# Nanobody edits against a Burkholderiales GntR C-terminal domain

A glutamine on a target helix sits at the heart of this site, offering hydrogen bonds amid small nonpolar side chains and a mostly acidic rim. The target is a GntR C-terminal domain-containing protein from Burkholderiales, and the binder is a nanobody (VHH). Every structure and outcome here is computed, and none has been measured.

Target sequence: MTSPAAYAQSYRFRVLIEPAGILEPTFRLDVNRIRVCREEQQALVDGAVYEVSPAQIFDANTRLHETIASCSGNAFILDSLRRLNRIRRLMEYRKAVDRDQALRRCKEHLTLVDLLLDGQLEQASDFMRVHLRDAAREKQGAARPGERTR

Starting nanobody: QVQLQESGGGLVQAGGSLRLSCAASGRTFIINVMGWFRQAPGKEREFVAAVYKDGITTYYADSVKGRFTISRDNAKNTVFLQMNSLKPEDTAVYYCAGTILLEGVTSEDKYSYWGKGTQVTVSS

Predicted structure:
């Protein structure tokens, strides 16, 4: 069981650890695995994001982020993210998925992967940080006073 | 907007052969893995076979290995299941399915696109 505060904290943790994982001295991209993730994201961007279940979107997105973390060469980074994602799955199990926001995030995943494939690790780390912050704001329904109740 | 349509089901005697087809239409290029599942009366739906977009990478349930062959014609957006040496226990409704996912593809919960099914009956 999780709360809105716990959900926000989960994204704050991801912002701290996932961009840093890209900059680990032992970071080595697994090109074959990241390309598999890219294929799933490309299918989502090409229209599947409007057709598949929320669980399948979460599965593809989580696989991407965990694959990047696995490339850090730091098992604690990967293990911590996996544990967090098991908890996040419960929070994301809700039926209400904004498919247009999901599409935007999937397009960002393609950009992130391309930065990694091009070896631009500092740019990829910065992009990951912004990506995670933007995703957190959208998931929280960054509502102005009076737009909606939390 | 992916639609899947099975054909080729029917009645066949034990030891016989049957070829199922699954025609995909719509945004078929998003489908990374195509598979076949089957459901016998009173049983849960079970995995039969899957083929990746490359047309080469395949998986089979143990119960059909050596007897069934899955193949894929990407130009025609069609997947086939060649079923040889059929047994009465192969009697089931066979469903064609598709997924964008590339892992866990033997589990039906990974598949988003489903056909209506075609009946295969193997008489003894």
């Amino acid at each position: 069981m999780t709360s809105p505060a716990a959900y926000a904290q989960s994204y704050r943790f991801r912002v701290l650890i996932e961009p840093a994982g890209i900059l680990e001295p032992t970071f080595r991209l697994d090109v074959n695995r990241i390309r598999v993730c890219r294929e799933e994201q490309q299918a989502l961007v090409d229209g599947a994001v409007y057709e598949v279940s929320p669980a399948q979107i979460f599965d593809a997105n989580t696989r991407l982020h965990e694959t990047i973390a696995s490339c850090s060469g730091n098992a604690f980074i990967l293990d911590s993210l996996r544990r967090l994602n098991r908890i996040r799955r419960l929070m994301e199990y809700r039926k209400a998925v904004d498919r247009d926001q999901a599409l935007r995030r999937c397009k960002e995943h393609l950009t992130l992967v391309d930065l990694l494939l091009d070896g631009q690790l500092e740019q990829a780390s910065d992009f990951m940080r912004v990506h995670l912050r933007d995703a957190a704001r959208e998931k929280q329904g960054a509502a102005r006073p009076g737009e909606r109740t939390r | 907007q992916v639609q899947l349509q099975e054909s080729g089901g029917g009645l066949v005697q034990a030891g016989g052969s049957l070829r199922l087809s699954c025609a995909a239409s719509g945004r078929t290029f998003i489908i990374n893995v195509m598979g076949w599942f089957r459901q016998a009366p009173g049983k849960e739906r079970e995995f039969v076979a899957a083929v990746y977009k490359d047309g080469i990478t395949t998986y089979y349930a143990d119960s059909v290995k050596g007897r069934f062959t899955i193949s894929r014609d990407n130009a025609k957006n069609t997947v086939f299941l060649q079923m040889n040496s059929l047994k009465p226990e192969d009697t089931a409704v066979y469903y064609c399915a598709g997924t964008i996912l590339l892992e866990g593809v033997t589990s039906e919960d990974k598949y988003s696109y489903w056909g209506k099914g075609t009946q295969v009956t193997v008489s003894s």

Numbering runs sequentially along each chain and follows no antibody scheme. The glutamine is target Q56, which the nanobody's CDR3 surrounds, while CDR1 lies against target A43, D46, A48 and E51. Each variant is compared with the parent sequence, meaning the best design up to that point.

## E103D

In CDR3, binder E103 rests against target R63 and forms a salt bridge with it. With aspartate there, the variant ranks far lower than the parent sequence and is dropped. No reliable pose emerges. Since the charge is unchanged, the likely problem is reach: aspartate is one methylene shorter.

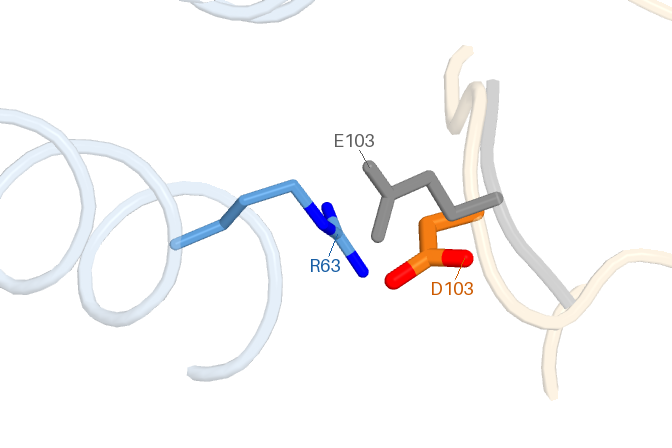
E103D beside target R63, with the old side chain in gray, the new one in orange and target residues in blue. Here and below, any dashes link polar atoms that lie close in one sampled model; the description keeps to bonds found in a majority of the models.

## Y113R

Arginine replaces binder Y113, a CDR3 tyrosine that lies against target E51 and hydrogen-bonds to it. This variant underperforms heavily in silico and is set aside. The complex cannot be modelled with confidence, which suggests that a complementary charge is no substitute for the tyrosine's ring and hydroxyl.

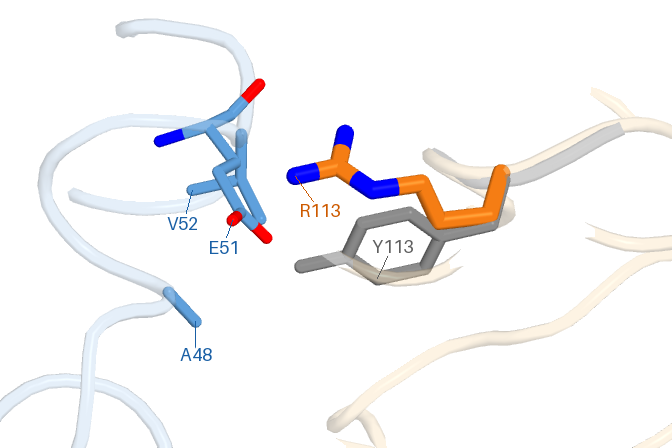
Y113R laid onto the parent sequence's pose, with target A48, E51 and V52.

## F29N

Binder F29 in CDR1 sets its ring against target D46, and the edit makes it a small, polar asparagine. The variant ranks higher, so F29N enters the parent sequence. N29 only grazes D46, but binder R27 gains a hydrogen bond to the D46 backbone. An amide probably suits this acidic edge better than a hydrophobic ring does, and may let the loop settle.

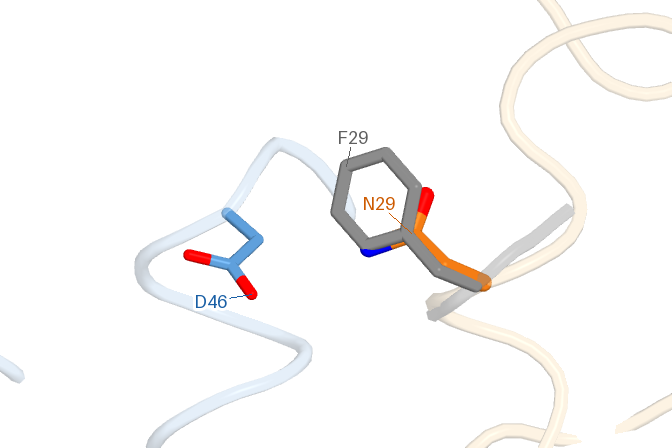
F29N next to target D46.

## L102R

The side chain of binder L102 in CDR3 contacts target V36, E39 and E40, while its backbone hydrogen-bonds to E40. Arginine at this position ranks lower, and leucine stays. R102 keeps the V36 and E40 interactions and makes a salt bridge with E39. That ion pair apparently does not repay the loss of leucine's compact, nonpolar fit on the helix.

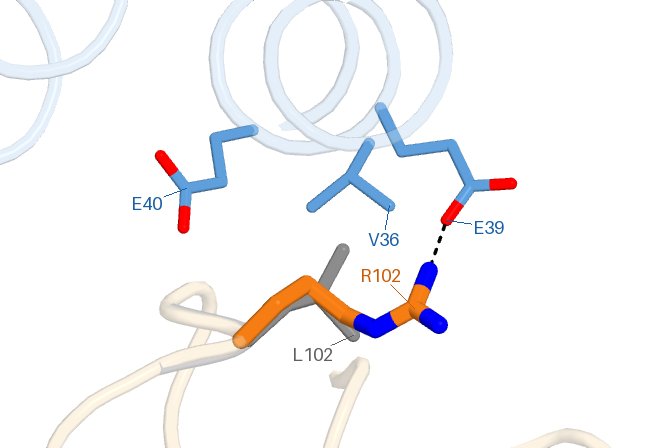
L102R with target V36, E39 and E40.

## I100L

This edit swaps binder I100, which touches target A43, L44 and V52 from CDR3, for its isomer leucine. The result ranks far below the parent sequence and is discarded. With no dependable pose, contacts cannot explain the drop. Size and hydrophobicity hardly change, so side-chain shape may be responsible.

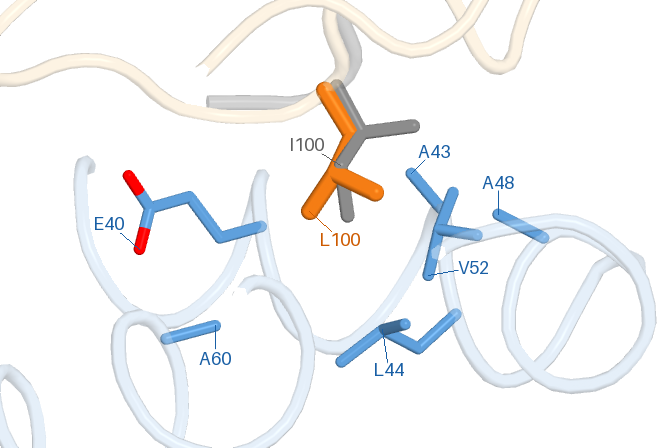
I100L among target E40, A43, L44, A48, V52 and A60.

## E103L

Leucine removes the charge from binder E103, the salt-bridge partner of target R63. In silico the variant underperforms by a wide margin, leaving glutamate in place. L103 still leans on R63 but cannot pair with its guanidinium group, so nonpolar contact alone seems insufficient here.

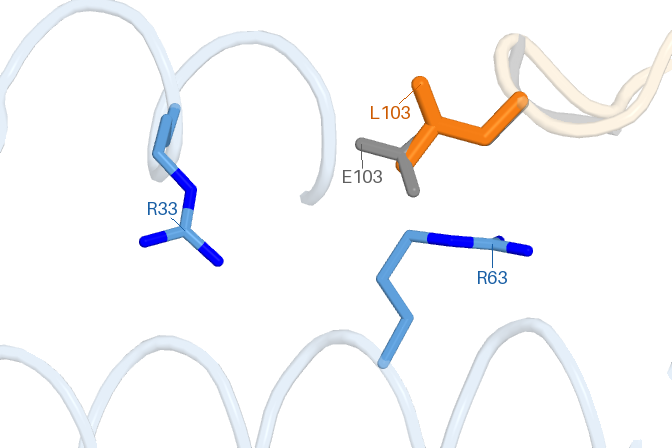
E103L with target R33 and R63.

## S112M

Binder S112 in CDR3 sits against target V52 and hydrogen-bonds to Q56. Changing it to methionine sends the design far down the ranking, and the edit is not kept. The binder's placement becomes uncertain. Methionine lacks the hydroxyl that bonds to Q56 and may also be too long for the space.

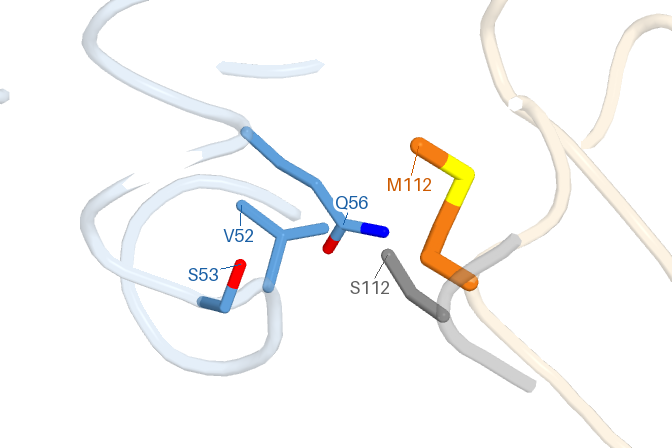
S112M near target V52, S53 and Q56.

## L101W

Tryptophan takes the place of binder L101, a CDR3 residue covering target Q56, D59 and A60. The parent sequence strongly outperforms this variant in silico and is retained. W101 touches target E40, L44, V52, Q56 and A60, and binder I100 picks up target A48. However, binder L102 stops packing against target E40, and binder E103 loses both its packing and its salt bridge with target R63. The bulky indole appears to win its contacts by displacing the neighboring stretch of loop.

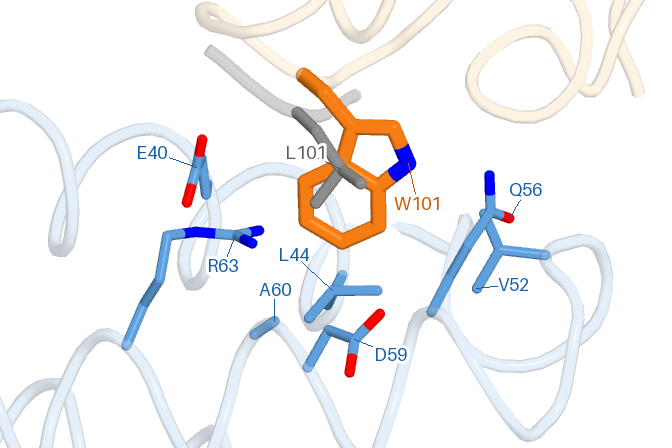
L101W with target E40, L44, V52, Q56, D59, A60 and R63.

## Y111R

Binder Y111 in CDR3 engages target Q56 through a backbone hydrogen bond. The arginine variant ranks much lower and goes no further. It yields no trustworthy pose, and a backbone contact does not explain why the side chain matters. One possibility is that the tyrosine supports the conformation of CDR3.

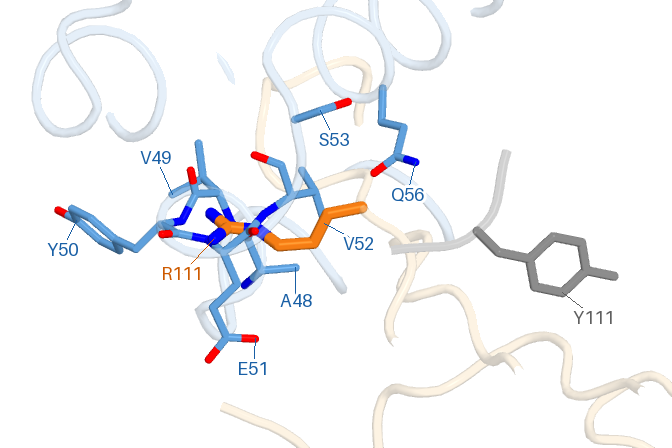
Y111R laid onto the parent sequence's pose, with target residues A48 through S53 and Q56.

## Y113L

Here leucine replaces binder Y113, whose ring and hydrogen bond address target E51. The variant underperforms in silico, so tyrosine remains. L113 makes no lasting contact with the target, and binder Y111 and S112 lose their hydrogen bonds to target Q56. Binder I30 trades target A43 for E51, and binder V2 gains a backbone hydrogen bond to E51. The spread of these changes suggests that the tyrosine helps keep its neighbors aligned on Q56.

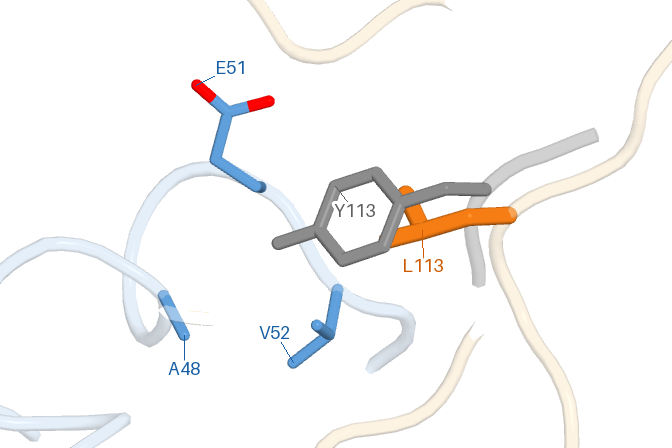
Y113L with target A48, E51 and V52.

## Y113R on the F29N background

Arginine again replaces binder Y113 at its contact with target E51, now in a parent sequence carrying F29N. It ranks far lower and is rejected. As before, no convincing pose forms, so the CDR1 edit does not seem to ease the dependence on tyrosine.

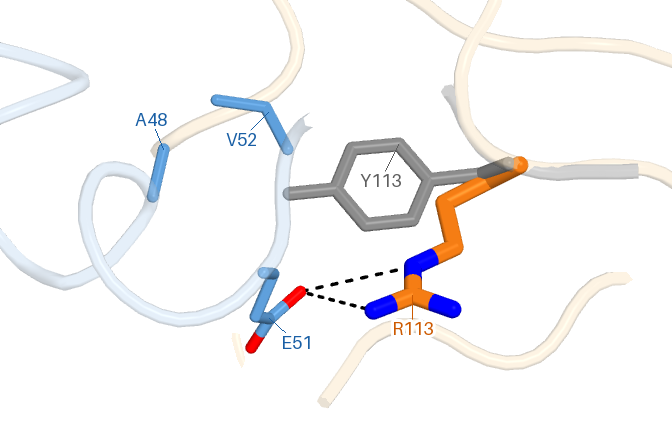
Y113R beside target A48, E51 and V52.

## L101E

Binder L101, lying across target Q56, D59 and A60, becomes glutamate. This variant falls far behind the parent sequence in rank, and leucine is kept. The prediction settles on no clear binding mode. A carboxylate here would probably be repelled by D59 and costly to bury against A60.

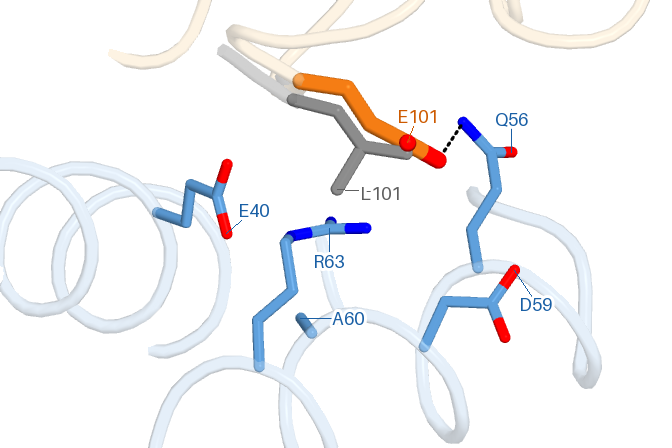
L101E with target E40, Q56, D59, A60 and R63.

## Y52R

Binder Y52 in CDR2 has no consistent contact with the target. With arginine in its place, the variant outperforms the parent sequence in silico, and F29N/Y52R is carried forward. R52 only brushes target V36, while binder N32 gains a hydrogen bond to the backbone of target E39. The benefit may be indirect, arising from a shift in CDR1 or from positive charge near the acidic target residues E39 and E40.

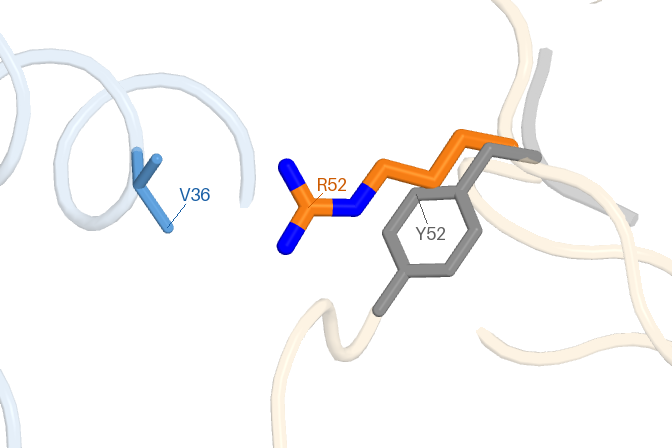
Binder edit Y52R near target V36.

## E103Q

Glutamine preserves the length of binder E103 but neutralizes the charge that pairs with target R63. The variant ranks lower and is not adopted. Q103 stays against R63 without the salt bridge. The penalty is milder than for aspartate or leucine, although those edits were made on earlier parent sequences. Together they suggest that reach and a polar tip both count, with negative charge adding to them.

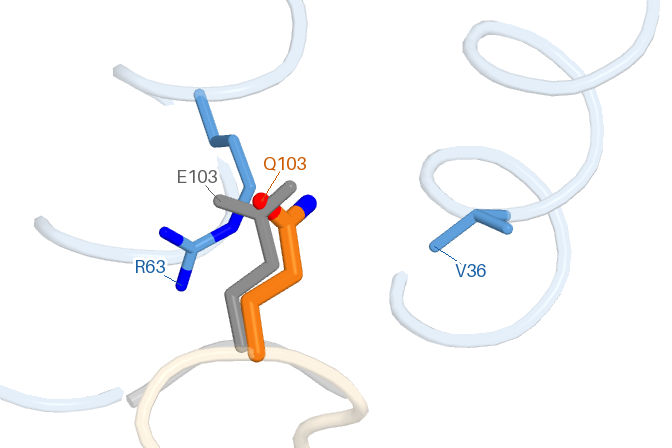
E103Q with target V36 and R63.

## I100F

Phenylalanine replaces binder I100, which in this parent sequence touches target A43 and L44. The variant ranks higher, and the edit is kept. F100 holds those contacts and extends to target E40, A48, V52, Q56 and A60. Binder E103 loses its salt bridge to target R63, and binder K110 loses its backbone hydrogen bond to Q56. The ring probably fills the nonpolar patch between the helices well enough to outweigh both losses. Given the result with leucine, the gain seems to depend on shape as well as hydrophobicity.

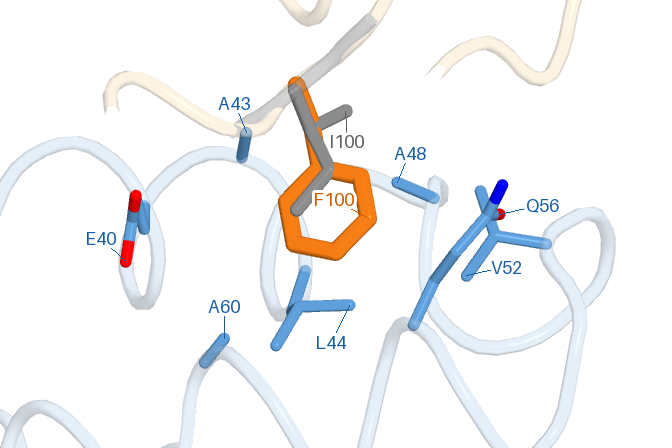
I100F among target E40, A43, L44, A48, V52, Q56 and A60.

## F29N/Y52R/I100F

The best design overall is F29N/Y52R/I100F. It ranks far higher than the starting nanobody, and its interface is predicted with confidence. In this model, binder N29 hydrogen-bonds directly to target D46.

Final nanobody: QVQLQESGGGLVQAGGSLRLSCAASGRTNIINVMGWFRQAPGKEREFVAAVRKDGITTYYADSVKGRFTISRDNAKNTVFLQMNSLKPEDTAVYYCAGTFLLEGVTSEDKYSYWGKGTQVTVSS

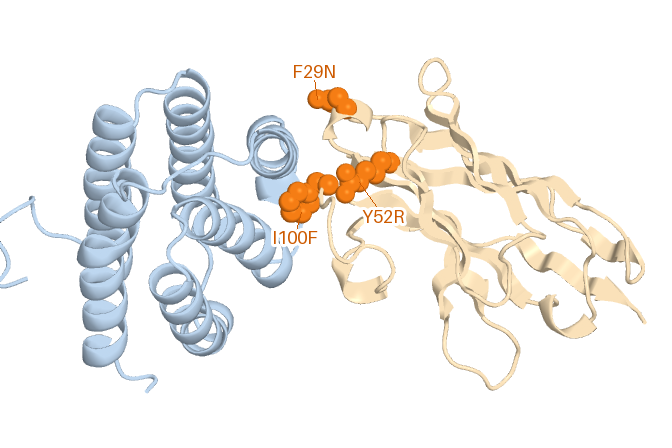
The whole final complex, with the target in pale blue, the binder in pale orange and the side chains that differ from the start as orange spheres.

## What this target wants from a binder

The predictions favor an interface built on a hydrophobic stretch of CDR3. Binder position 100 does best with phenylalanine, spread over the patch around target A43, L44, V52 and A60. Leucine is preferred at 101, against target Q56 and A60, and at 102, against target V36, E39 and E40.

Around that core, the models favor specific polar contacts. Target Q56 takes hydrogen bonds from binder S112 and the backbones of D109 and Y111. Target E51 pairs with binder Y113 and R27, and target D59 with binder K110. A small serine at 112, flanked by tyrosines, ranks above every alternative tried there. Glutamate is likewise preferred at binder 103, though its salt bridge is absent from the final model and no replacement is tested alongside F100. At the periphery, asparagine at binder 29 and arginine at binder 52 rank above the aromatics they replace.

The predictions disfavor leucine at binder 100, a very bulky or acidic residue at 101, a shorter or uncharged one at 103, methionine at 112 and leucine at 113. They also argue against adding positive charge simply because the site is acidic: arginine ranks lower at binder 102, 111 and 113, and helps only at 52, where it displaces no established contact with the target.